The site on ClpS, a Bacteroidota adaptor of the ATP-dependent Clp protease, mixes conflicting kinds of chemistry. Aromatic and aliphatic side chains lie among carboxylates and exposed backbone, so a binder has to cover the greasy patches without leaving polar groups stranded. Every structure and binding effect described here is a computed prediction, not a measurement.

Target sequence: MFIDQKTEGEVREEVISTTKDIKDLILFNDDVHTFDFVIKSLMRICSHSAEQAEQSAYIVHNNGKCTVKHGEVSKIKPMCKALTDQGLTAEVK

Starting antibody Fv: VH: EVQLVESGGVLVKPGGSLKLSCAASGFTFSKYNMSWVRQTPEKRLEWVATILPDGSFTYYTDDVKGRFTVSRDNARNNLFLQMSHLRSEDTGIYYCSRSRKYWSMDFWGRGTTLTVSS VL: DIQMTQSPTSLSVSVGETVTITCRISENILDALAWYQQKEGKSPQLLVYAASKLADGVPSRFSGSGSGTQYSLKINSLQSEDFGNYYCQHTFTDPPTFGGGTKVEIK

Predicted complex (target, then binder):
Amino acid sequence: MFIDQKTEGEVREEVISTTKDIKDLILFNDDVHTFDFVIKSLMRICSHSAEQAEQSAYIVHNNGKCTVKHGEVSKIKPMCKALTDQGLTAEVK
Amino acid sequence: EVQLVESGGVLVKPGGSLKLSCAASGFTFSKYNMSWVRQTPEKRLEWVATILPDGSFTYYTDDVKGRFTVSRDNARNNLFLQMSHLRSEDTGIYYCSRSRKYWSMDFWGRGTTLTVSS
Amino acid sequence: DIQMTQSPTSLSVSVGETVTITCRISENILDALAWYQQKEGKSPQLLVYAASKLADGVPSRFSGSGSGTQYSLKINSLQSEDFGNYYCQHTFTDPPTFGGGTKVEIK
Repeated sequence: MFIDQKTEGEVREEVISTTKDIKDLILFNDDVHTFDFVIKSLMRICSHSAEQAEQSAYIVHNNGKCTVKHGEVSKIKPMCKALTDQGLTAEVK
Repeated sequence: EVQLVESGGVLVKPGGSLKLSCAASGFTFSKYNMSWVRQTPEKRLEWVATILPDGSFTYYTDDVKGRFTVSRDNARNNLFLQMSHLRSEDTGIYYCSRSRKYWSMDFWGRGTTLTVSS
Repeated sequence: DIQMTQSPTSLSVSVGETVTITCRISENILDALAWYQQKEGKSPQLLVYAASKLADGVPSRFSGSGSGTQYSLKINSLQSEDFGNYYCQHTFTDPPTFGGGTKVEIK
């Protein structure tokens, strides 16, 4: 597929490169951490505003989970690891 | 069934030291936040300390910082409160509690009474 | 620290009456509020968590409500076993402080 087909190869490579790894970062409720801890973690790790972090924490505690970031897996995976390193429960889906 | 049994409360003079214990059974102790709460003679409830399931973080009310240390032994299902430099204001019933959803304390022990008096 | 104001300090009521206890908080705690009951000579017991969710085994005559900075515990058709002390607690951040308590007495 990617051998030197210049016209289609260039388009295919860019399309494949730009479309394949969009994922959601999902935070789950853990019953261990306070709202304030979750809010501060989301602001620091996921670049949430205070209002966005408050809303996300509320959703997590009431609904069990919340999507807290959407984007390329290369950007989402480090955020997921940073959240789990803080003891929070998160997944990339 | 969940059981929390505190022990070690006695009469101690001001400035003294004491270690409280809480024996836990009927649940997976290592999966829960555990807390100490005291009740004053006036019936006020005061949160004292919380320790996370793996012991990675401890939290204290300002009054007791530097004087009290909460710890846990997950292998033996024990929670501890090491107290030093005791004051008359530390007098009360000390409860061990299990924290769960939203740090709410869904089970409390019977309490152990500490009296700090000359 | 978050300030907790619980009212009233005490109530005298008859069996069958409806009781409301209020907890006011100095800042928004995002429903991170619990209610406890303590009967004479006993340890506290959880009634309500997350402002409105009943703990397991709590009779449906108990209910929690409110949001933001003001929350209430309601006891519909109070029973003789319901007298004692009631406490609110925020659990938003450390320190998770308690309200001053409300004594509910049988008239």

Residues are numbered sequentially along each chain. HC and LC mark the antibody's heavy and light chains, and residues without either label belong to the target. At the outset, HC Asn33, Leu52, Pro53 and Trp103 gather around the target's loop at Val32 and Thr34, while HC Tyr102 reaches helical Phe35 and His61. LC Leu30, Ala32 and Phe92 also cover Phe35, and LC Asp31 and Thr93 hydrogen-bond to Tyr58 and Asp36, respectively. Each mutant is compared with the template, meaning the best design so far.

The first mutant combines HC L52Y/Y102L with LC P95L, and the predicted outcome is better binding. In CDR-H2, HC Tyr52 keeps the leucine's contact with Val32 and extends to His33. In CDR-H3, HC Leu102 still lies against Phe35 and His61 but lacks the hydrogen bond to the His61 backbone. LC position 95 makes no lasting contact either way. Hydrogen bonds from LC Phe92 to Phe35 and LC Thr93 to Asp36 also disappear. Wider packing may outweigh these losses, though no swap can be credited alone. All three enter the template.

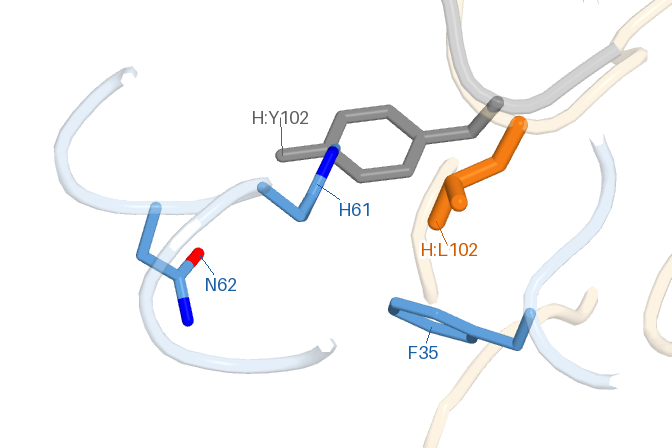
HC Y102L beside target Phe35, His61 and Asn62, with the old side chain gray, the new one orange and target residues blue. Only one of the repeated predictions is pictured each time, with dashes for its possible hydrogen bonds; a bond that most other predictions lack is treated as absent in the text.

With HC S104V and LC T93N in place, the template is expected to be the better binder, and it stays. HC position 104 is out of steady contact in both forms, and LC Asn93 in CDR-L3 rests against Asp36 as threonine does. The contacts do not explain the decline.

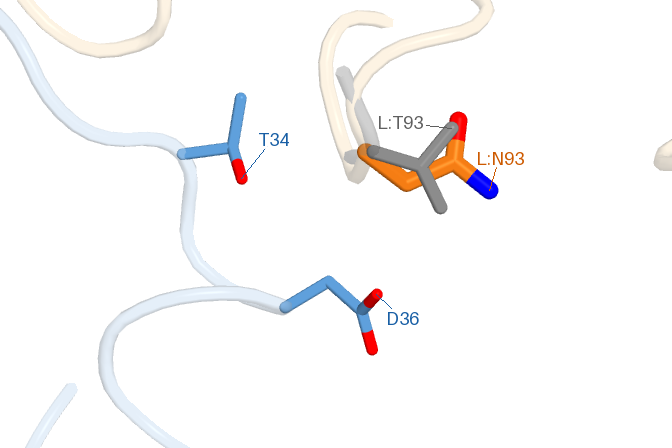
LC T93N with target Thr34 and Asp36.

Relative to the template, LC D94E probably binds better, by prediction. Aspartate at this CDR-L3 position only grazes Thr34, whereas glutamate hydrogen-bonds to it and lies against both Thr34 and Phe37. The extra methylene appears to supply enough reach to justify bringing a negative charge near Asp36. The swap is kept.

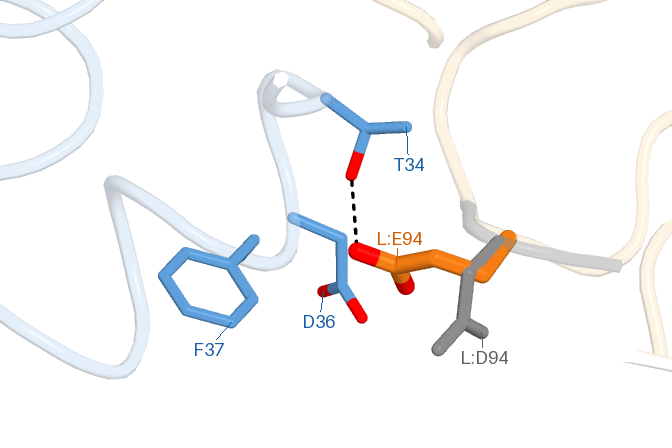
LC D94E with target Thr34, Asp36 and Phe37.

Another mutant carries HC W103G and LC L30R/E94Q. The computed result is a large decline, and no reliable bound arrangement emerges. In the template, HC Trp103 bonds to the Val32 backbone and covers Thr34, LC Leu30 touches Phe35 and Glu54, and LC Glu94 bonds to Thr34. Stripping out the indole while putting a charge beside Phe35 could well be costly, but the effects cannot be separated. The template stands.

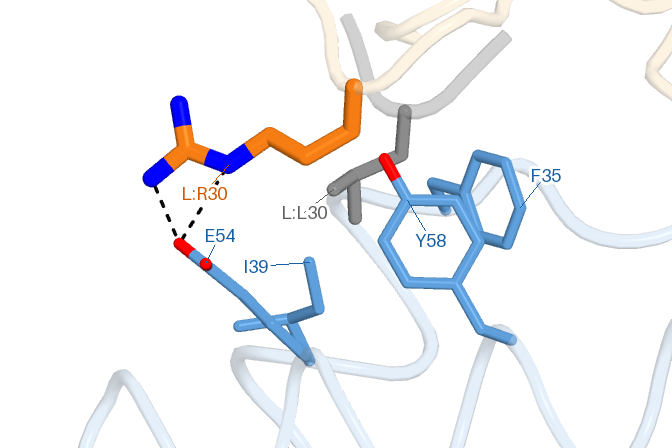
LC L30R with target Phe35, Ile39, Glu54 and Tyr58.

If HC R100H and LC F92M go in, the modelled binding roughly matches the template's. HC His100 in CDR-H3 hydrogen-bonds to and rests on target Asp31, which arginine only brushes. LC Met92 retains Phe35 and the backbone bond to Asp36, but gives up the phenylalanine's packing on Asp36 and Ile39 and its backbone bond to Thr34. LC Asp31 gains packing against Tyr58. Gains and losses may cancel, and neither swap is adopted.

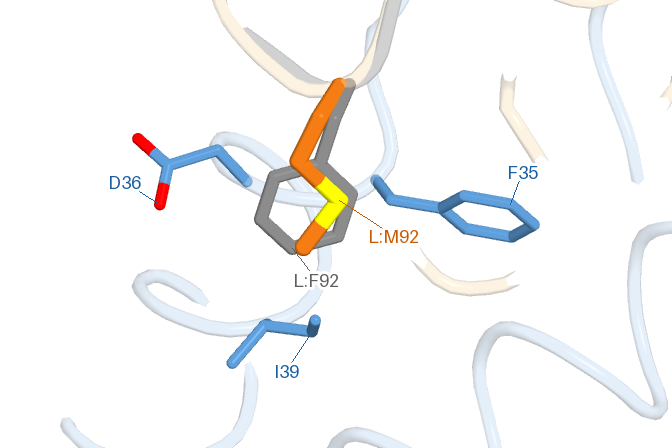
LC F92M with target Phe35, Asp36 and Ile39.

Against the template, LC L30Y is predicted to bind worse. This CDR-L1 tyrosine preserves the contacts with Phe35 and Glu54 and even adds a hydrogen bond to Glu54. Perhaps the ring fits less comfortably, or the bond fails to repay the cost of shedding water from a carboxylate. Leucine stays.

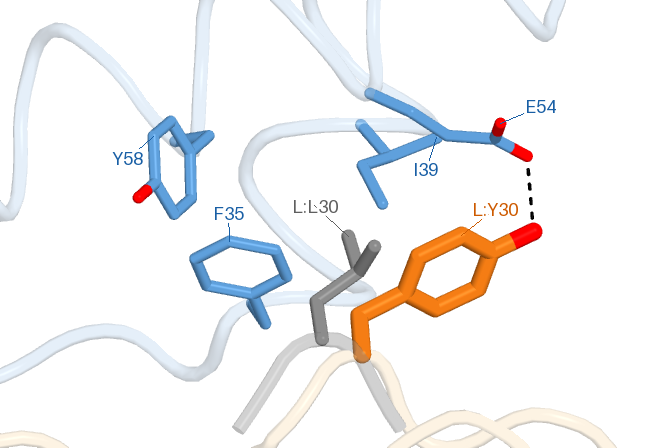
LC L30Y with target Phe35, Ile39, Glu54 and Tyr58.

The swap HC S99I brings a predicted improvement. Neither residue has a steady contact with the target, although LC Asp31 picks up packing on Tyr58. A branched hydrophobic side chain near the base of CDR-H3 might brace the loop, but that is only an inference. Isoleucine joins the template.

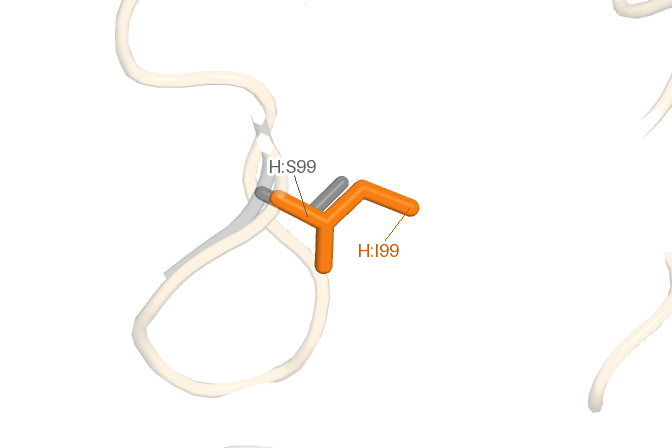
HC S99I, with no target residue close enough to draw.

If LC T93Y is made, the template is expected to be the better binder by a wide margin. Tyrosine lies against Asp36 just as threonine does, so the contacts offer no explanation. Taken with the asparagine mutant, this suggests that the loop may prefer a small, beta-branched residue here. Threonine is retained.

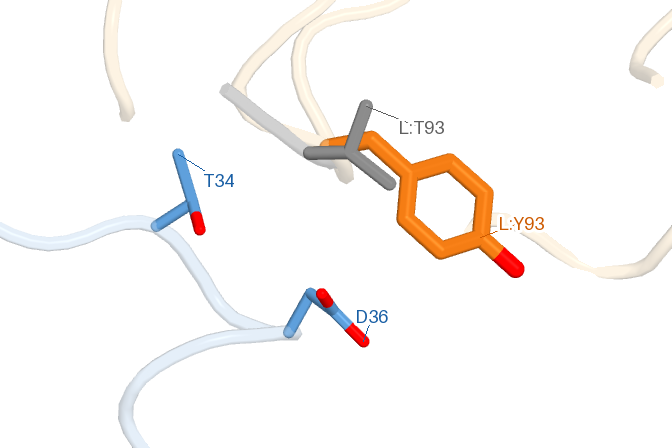
LC T93Y with target Thr34 and Asp36.

Compared with the template, HC M105L binds about the same in the model. Neither side chain at this CDR-H3 position keeps in touch with the target, and one hydrophobic residue seems to serve as well as the other. Methionine remains.

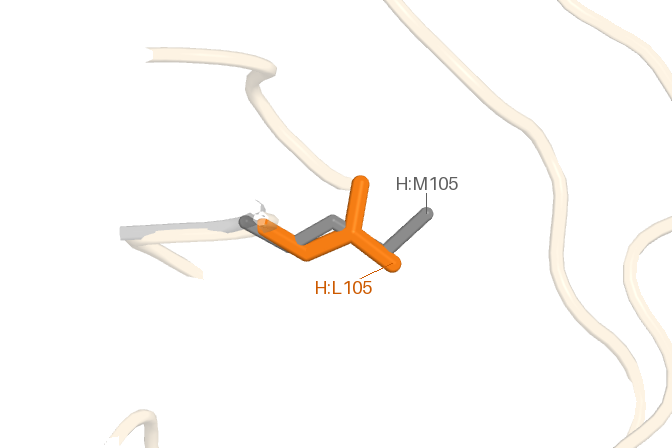
HC M105L, with no target residue near enough to show.

Pairing HC F57Q with LC D31Q gives a computed improvement. HC position 57 in CDR-H2 has no stable contact before or after. In CDR-L1, LC Gln31 merely skims Tyr58, where aspartate both packed and hydrogen-bonded. Lost contacts hardly account for a gain. Removing a negative charge near an acidic site could help, as could replacing an unused aromatic ring, but neither is tested alone. Both swaps carry forward.

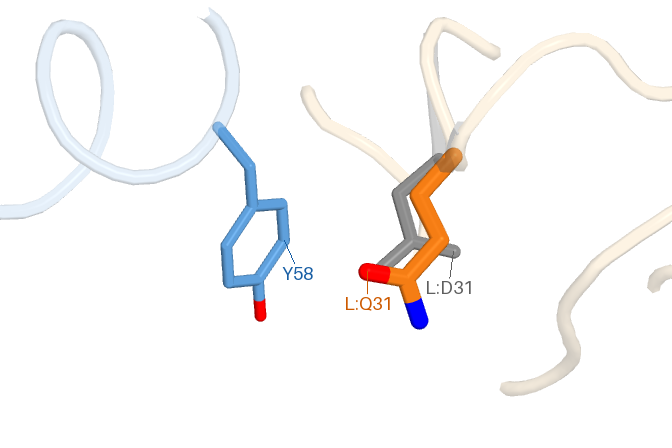
LC D31Q with target Tyr58.

Should HC N33Y/R100K go ahead, the template is predicted to remain much the better binder. HC Tyr33 in CDR-H1 still touches Val32 but loses the asparagine's bond to its backbone, while HC Tyr52 and Pro53 lose their hold on the same loop. HC Arg100 forms a salt bridge with target Asp31 in this template, and lysine hardly reaches it. The bulky tyrosine may push the loop away, although the two swaps are not separated. Both are dropped.

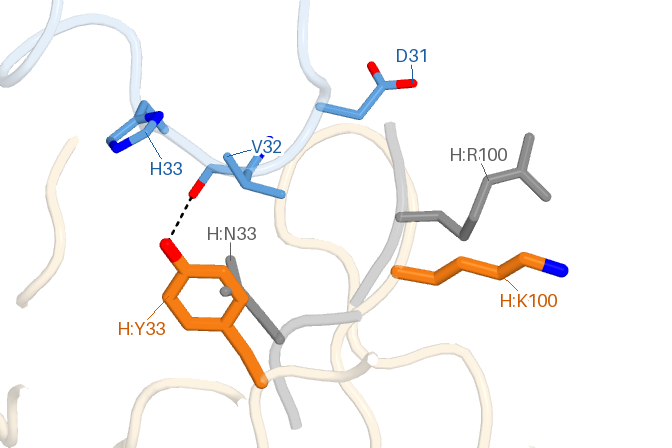
HC N33Y/R100K with target Asp31, Val32 and His33.

Relative to the template, HC L102I/W103F with LC E94M is expected to bind far worse. HC Ile102 keeps the contacts with Phe35 and His61. HC Phe103 still covers Thr34, but it loses the packing on Val32 and has no ring NH to offer that residue's backbone. LC Met94 likewise touches Thr34 without hydrogen-bonding. The two missing bonds are plausible causes, and relief of the repulsion near Asp36 does not rescue the mutant. None of the swaps is kept.

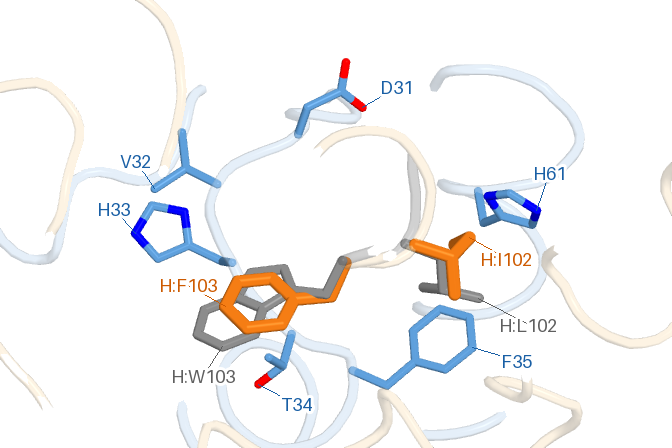
HC L102I/W103F with target Asp31, Val32, His33, Thr34, Phe35 and His61.

For HC R100H/K101R, the predicted outcome is essentially no change. HC His100 trades the salt bridge to target Asp31 for a hydrogen bond and packing, while HC position 101 only grazes that aspartate as either lysine or arginine. The two ways of meeting the carboxylate look comparable, and the template is unchanged.

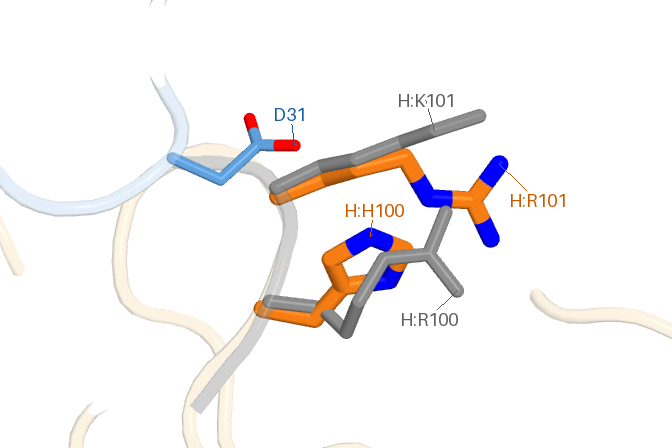
HC R100H/K101R with target Asp31.

If LC E94I is introduced, the template comes out ahead in predicted binding. Isoleucine removes the like charge near Asp36, but it scarcely touches Thr34 and cannot hydrogen-bond to it. LC Phe92 also loses its backbone bond to Thr34, and a new contact between LC Ala50 and His61 does not compensate. This single swap supports the idea that both length and a polar tip matter here. Glutamate stays.

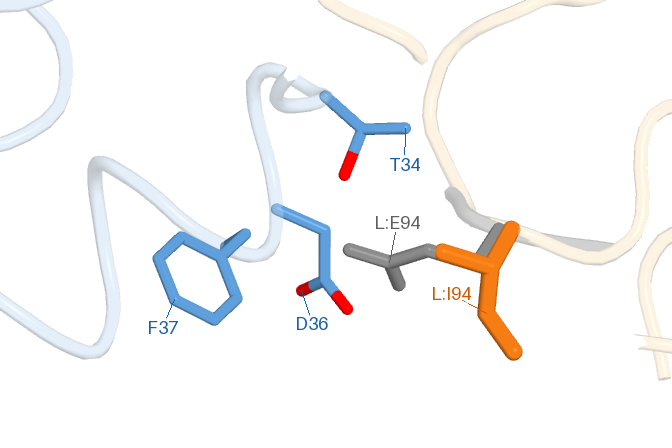
LC E94I with target Thr34, Asp36 and Phe37.

Next to the template, LC I29H/A32K is modelled to bind far worse, with no dependable placement on the target. In the template's CDR-L1, LC Ile29 brushes Phe35 and LC Ala32 sits against it. A long, charged lysine may not fit where a methyl meets that ring, and histidine may disturb the loop's own packing. The pair is discarded.

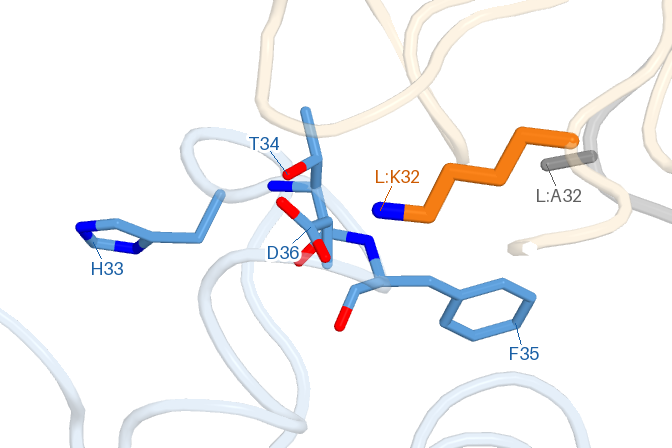
LC A32K, laid onto the earlier design's pose, with target His33, Thr34, Phe35 and Asp36.

A mutant joins HC P53Y to LC I29S/T91S, and the computed outcome is a steep decline. HC Tyr53 touches Val32 as proline does, LC Ser29 loses a marginal contact with Phe35, and LC position 91 stays at the fringe of Thr34. Such small contact changes say little about so large a drop. Losing proline's rigidity or isoleucine's bulk might unsettle the loops. The template is retained.

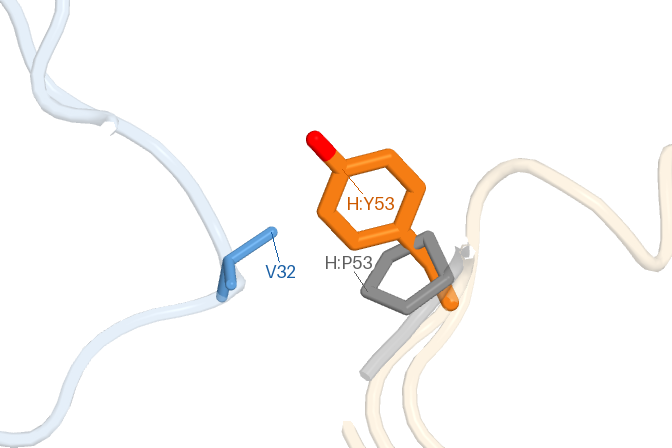
HC P53Y with target Val32.

With LC T93Q installed, the template is again expected to be the better binder. Glutamine still rests against Asp36, but HC Trp103 loses its packing on Val32, hinting at a shift across the interface. Like asparagine and tyrosine, glutamine lacks threonine's compact, beta-branched shape. The swap is not taken up.

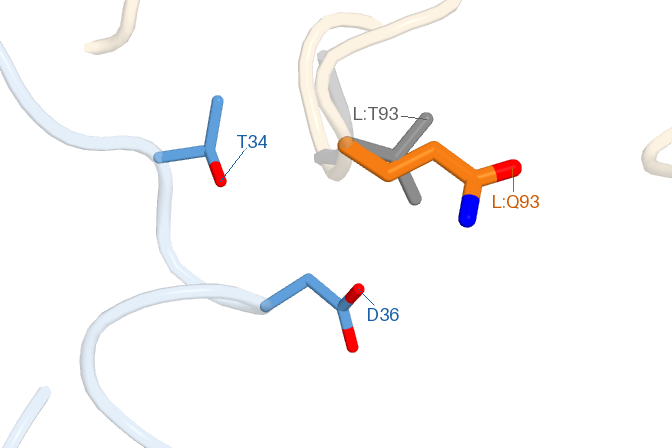
LC T93Q with target Thr34 and Asp36.

Relative to the template, HC R100Y is predicted to bind about equally. Tyrosine makes only glancing contact with target Asp31, so the salt bridge vanishes at no evident cost. That bridge therefore seems to contribute little, which also makes HC N33Y the likelier culprit in the earlier pairing with lysine. Arginine stays.

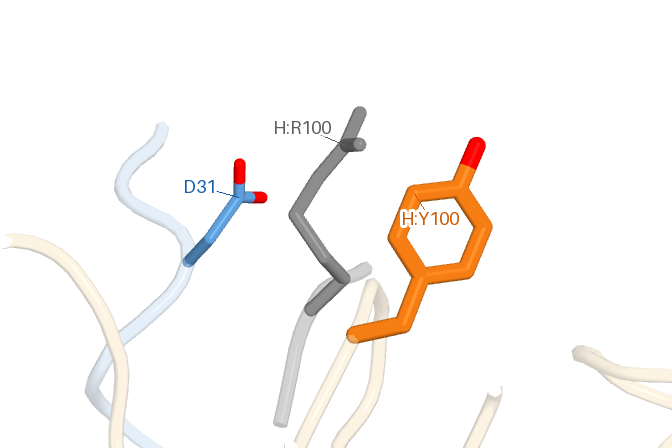
HC R100Y with target Asp31.

The best design overall carries HC L52Y/F57Q/S99I/Y102L and LC D31Q/D94E/P95L. It is predicted to bind far better than the starting antibody, with a confidently modelled interface that also includes a hydrogen bond from LC Lys53 to Asn62.

Final sequence: VH: EVQLVESGGVLVKPGGSLKLSCAASGFTFSKYNMSWVRQTPEKRLEWVATIYPDGSQTYYTDDVKGRFTVSRDNARNNLFLQMSHLRSEDTGIYYCSRIRKLWSMDFWGRGTTLTVSS VL: DIQMTQSPTSLSVSVGETVTITCRISENILQALAWYQQKEGKSPQLLVYAASKLADGVPSRFSGSGSGTQYSLKINSLQSEDFGNYYCQHTFTELPTFGGGTKVEIK

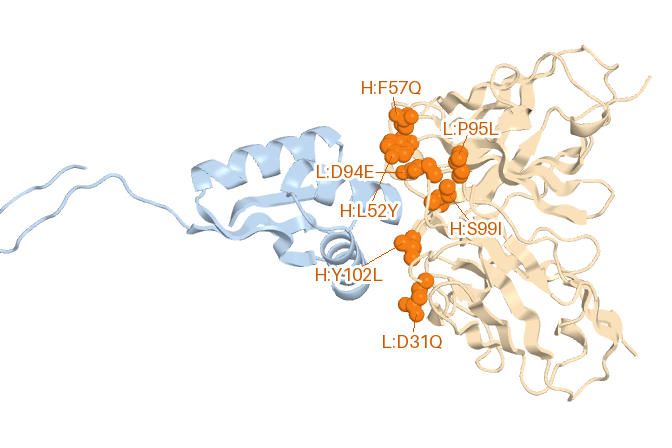
The whole final complex, with the target pale blue, the binder pale orange and side chains that differ from the start as orange spheres.

For this target, the predictions favor a binder that hydrogen-bonds to the Val32 to Thr34 loop and surrounds Phe35 with nonpolar groups. On the loop side, that means asparagine at HC 33 and tryptophan at HC 103 for the Val32 backbone, with tyrosine and proline packing at HC 52 and 53. Around Phe35, it means leucines at HC 102 and LC 30, a small alanine at LC 32, and phenylalanine at LC 92, whose backbone pairs with Asp36. Much of this rests on combined swaps. Single swaps give firmer support to leucine at LC 30, compact threonine at LC 93, long, polar glutamate at LC 94 and isoleucine behind the interface at HC 99. HC 100 is permissive.

The same predictions argue against larger residues at LC 93, bulky or charged replacements in CDR-L1 beside Phe35, and giving up the hydrogen bonds to Val32 and Thr34. They offer little reason to chase the target's carboxylates, since a new bond to Glu54 accompanies a decline and the salt bridge to target Asp31 appears dispensable.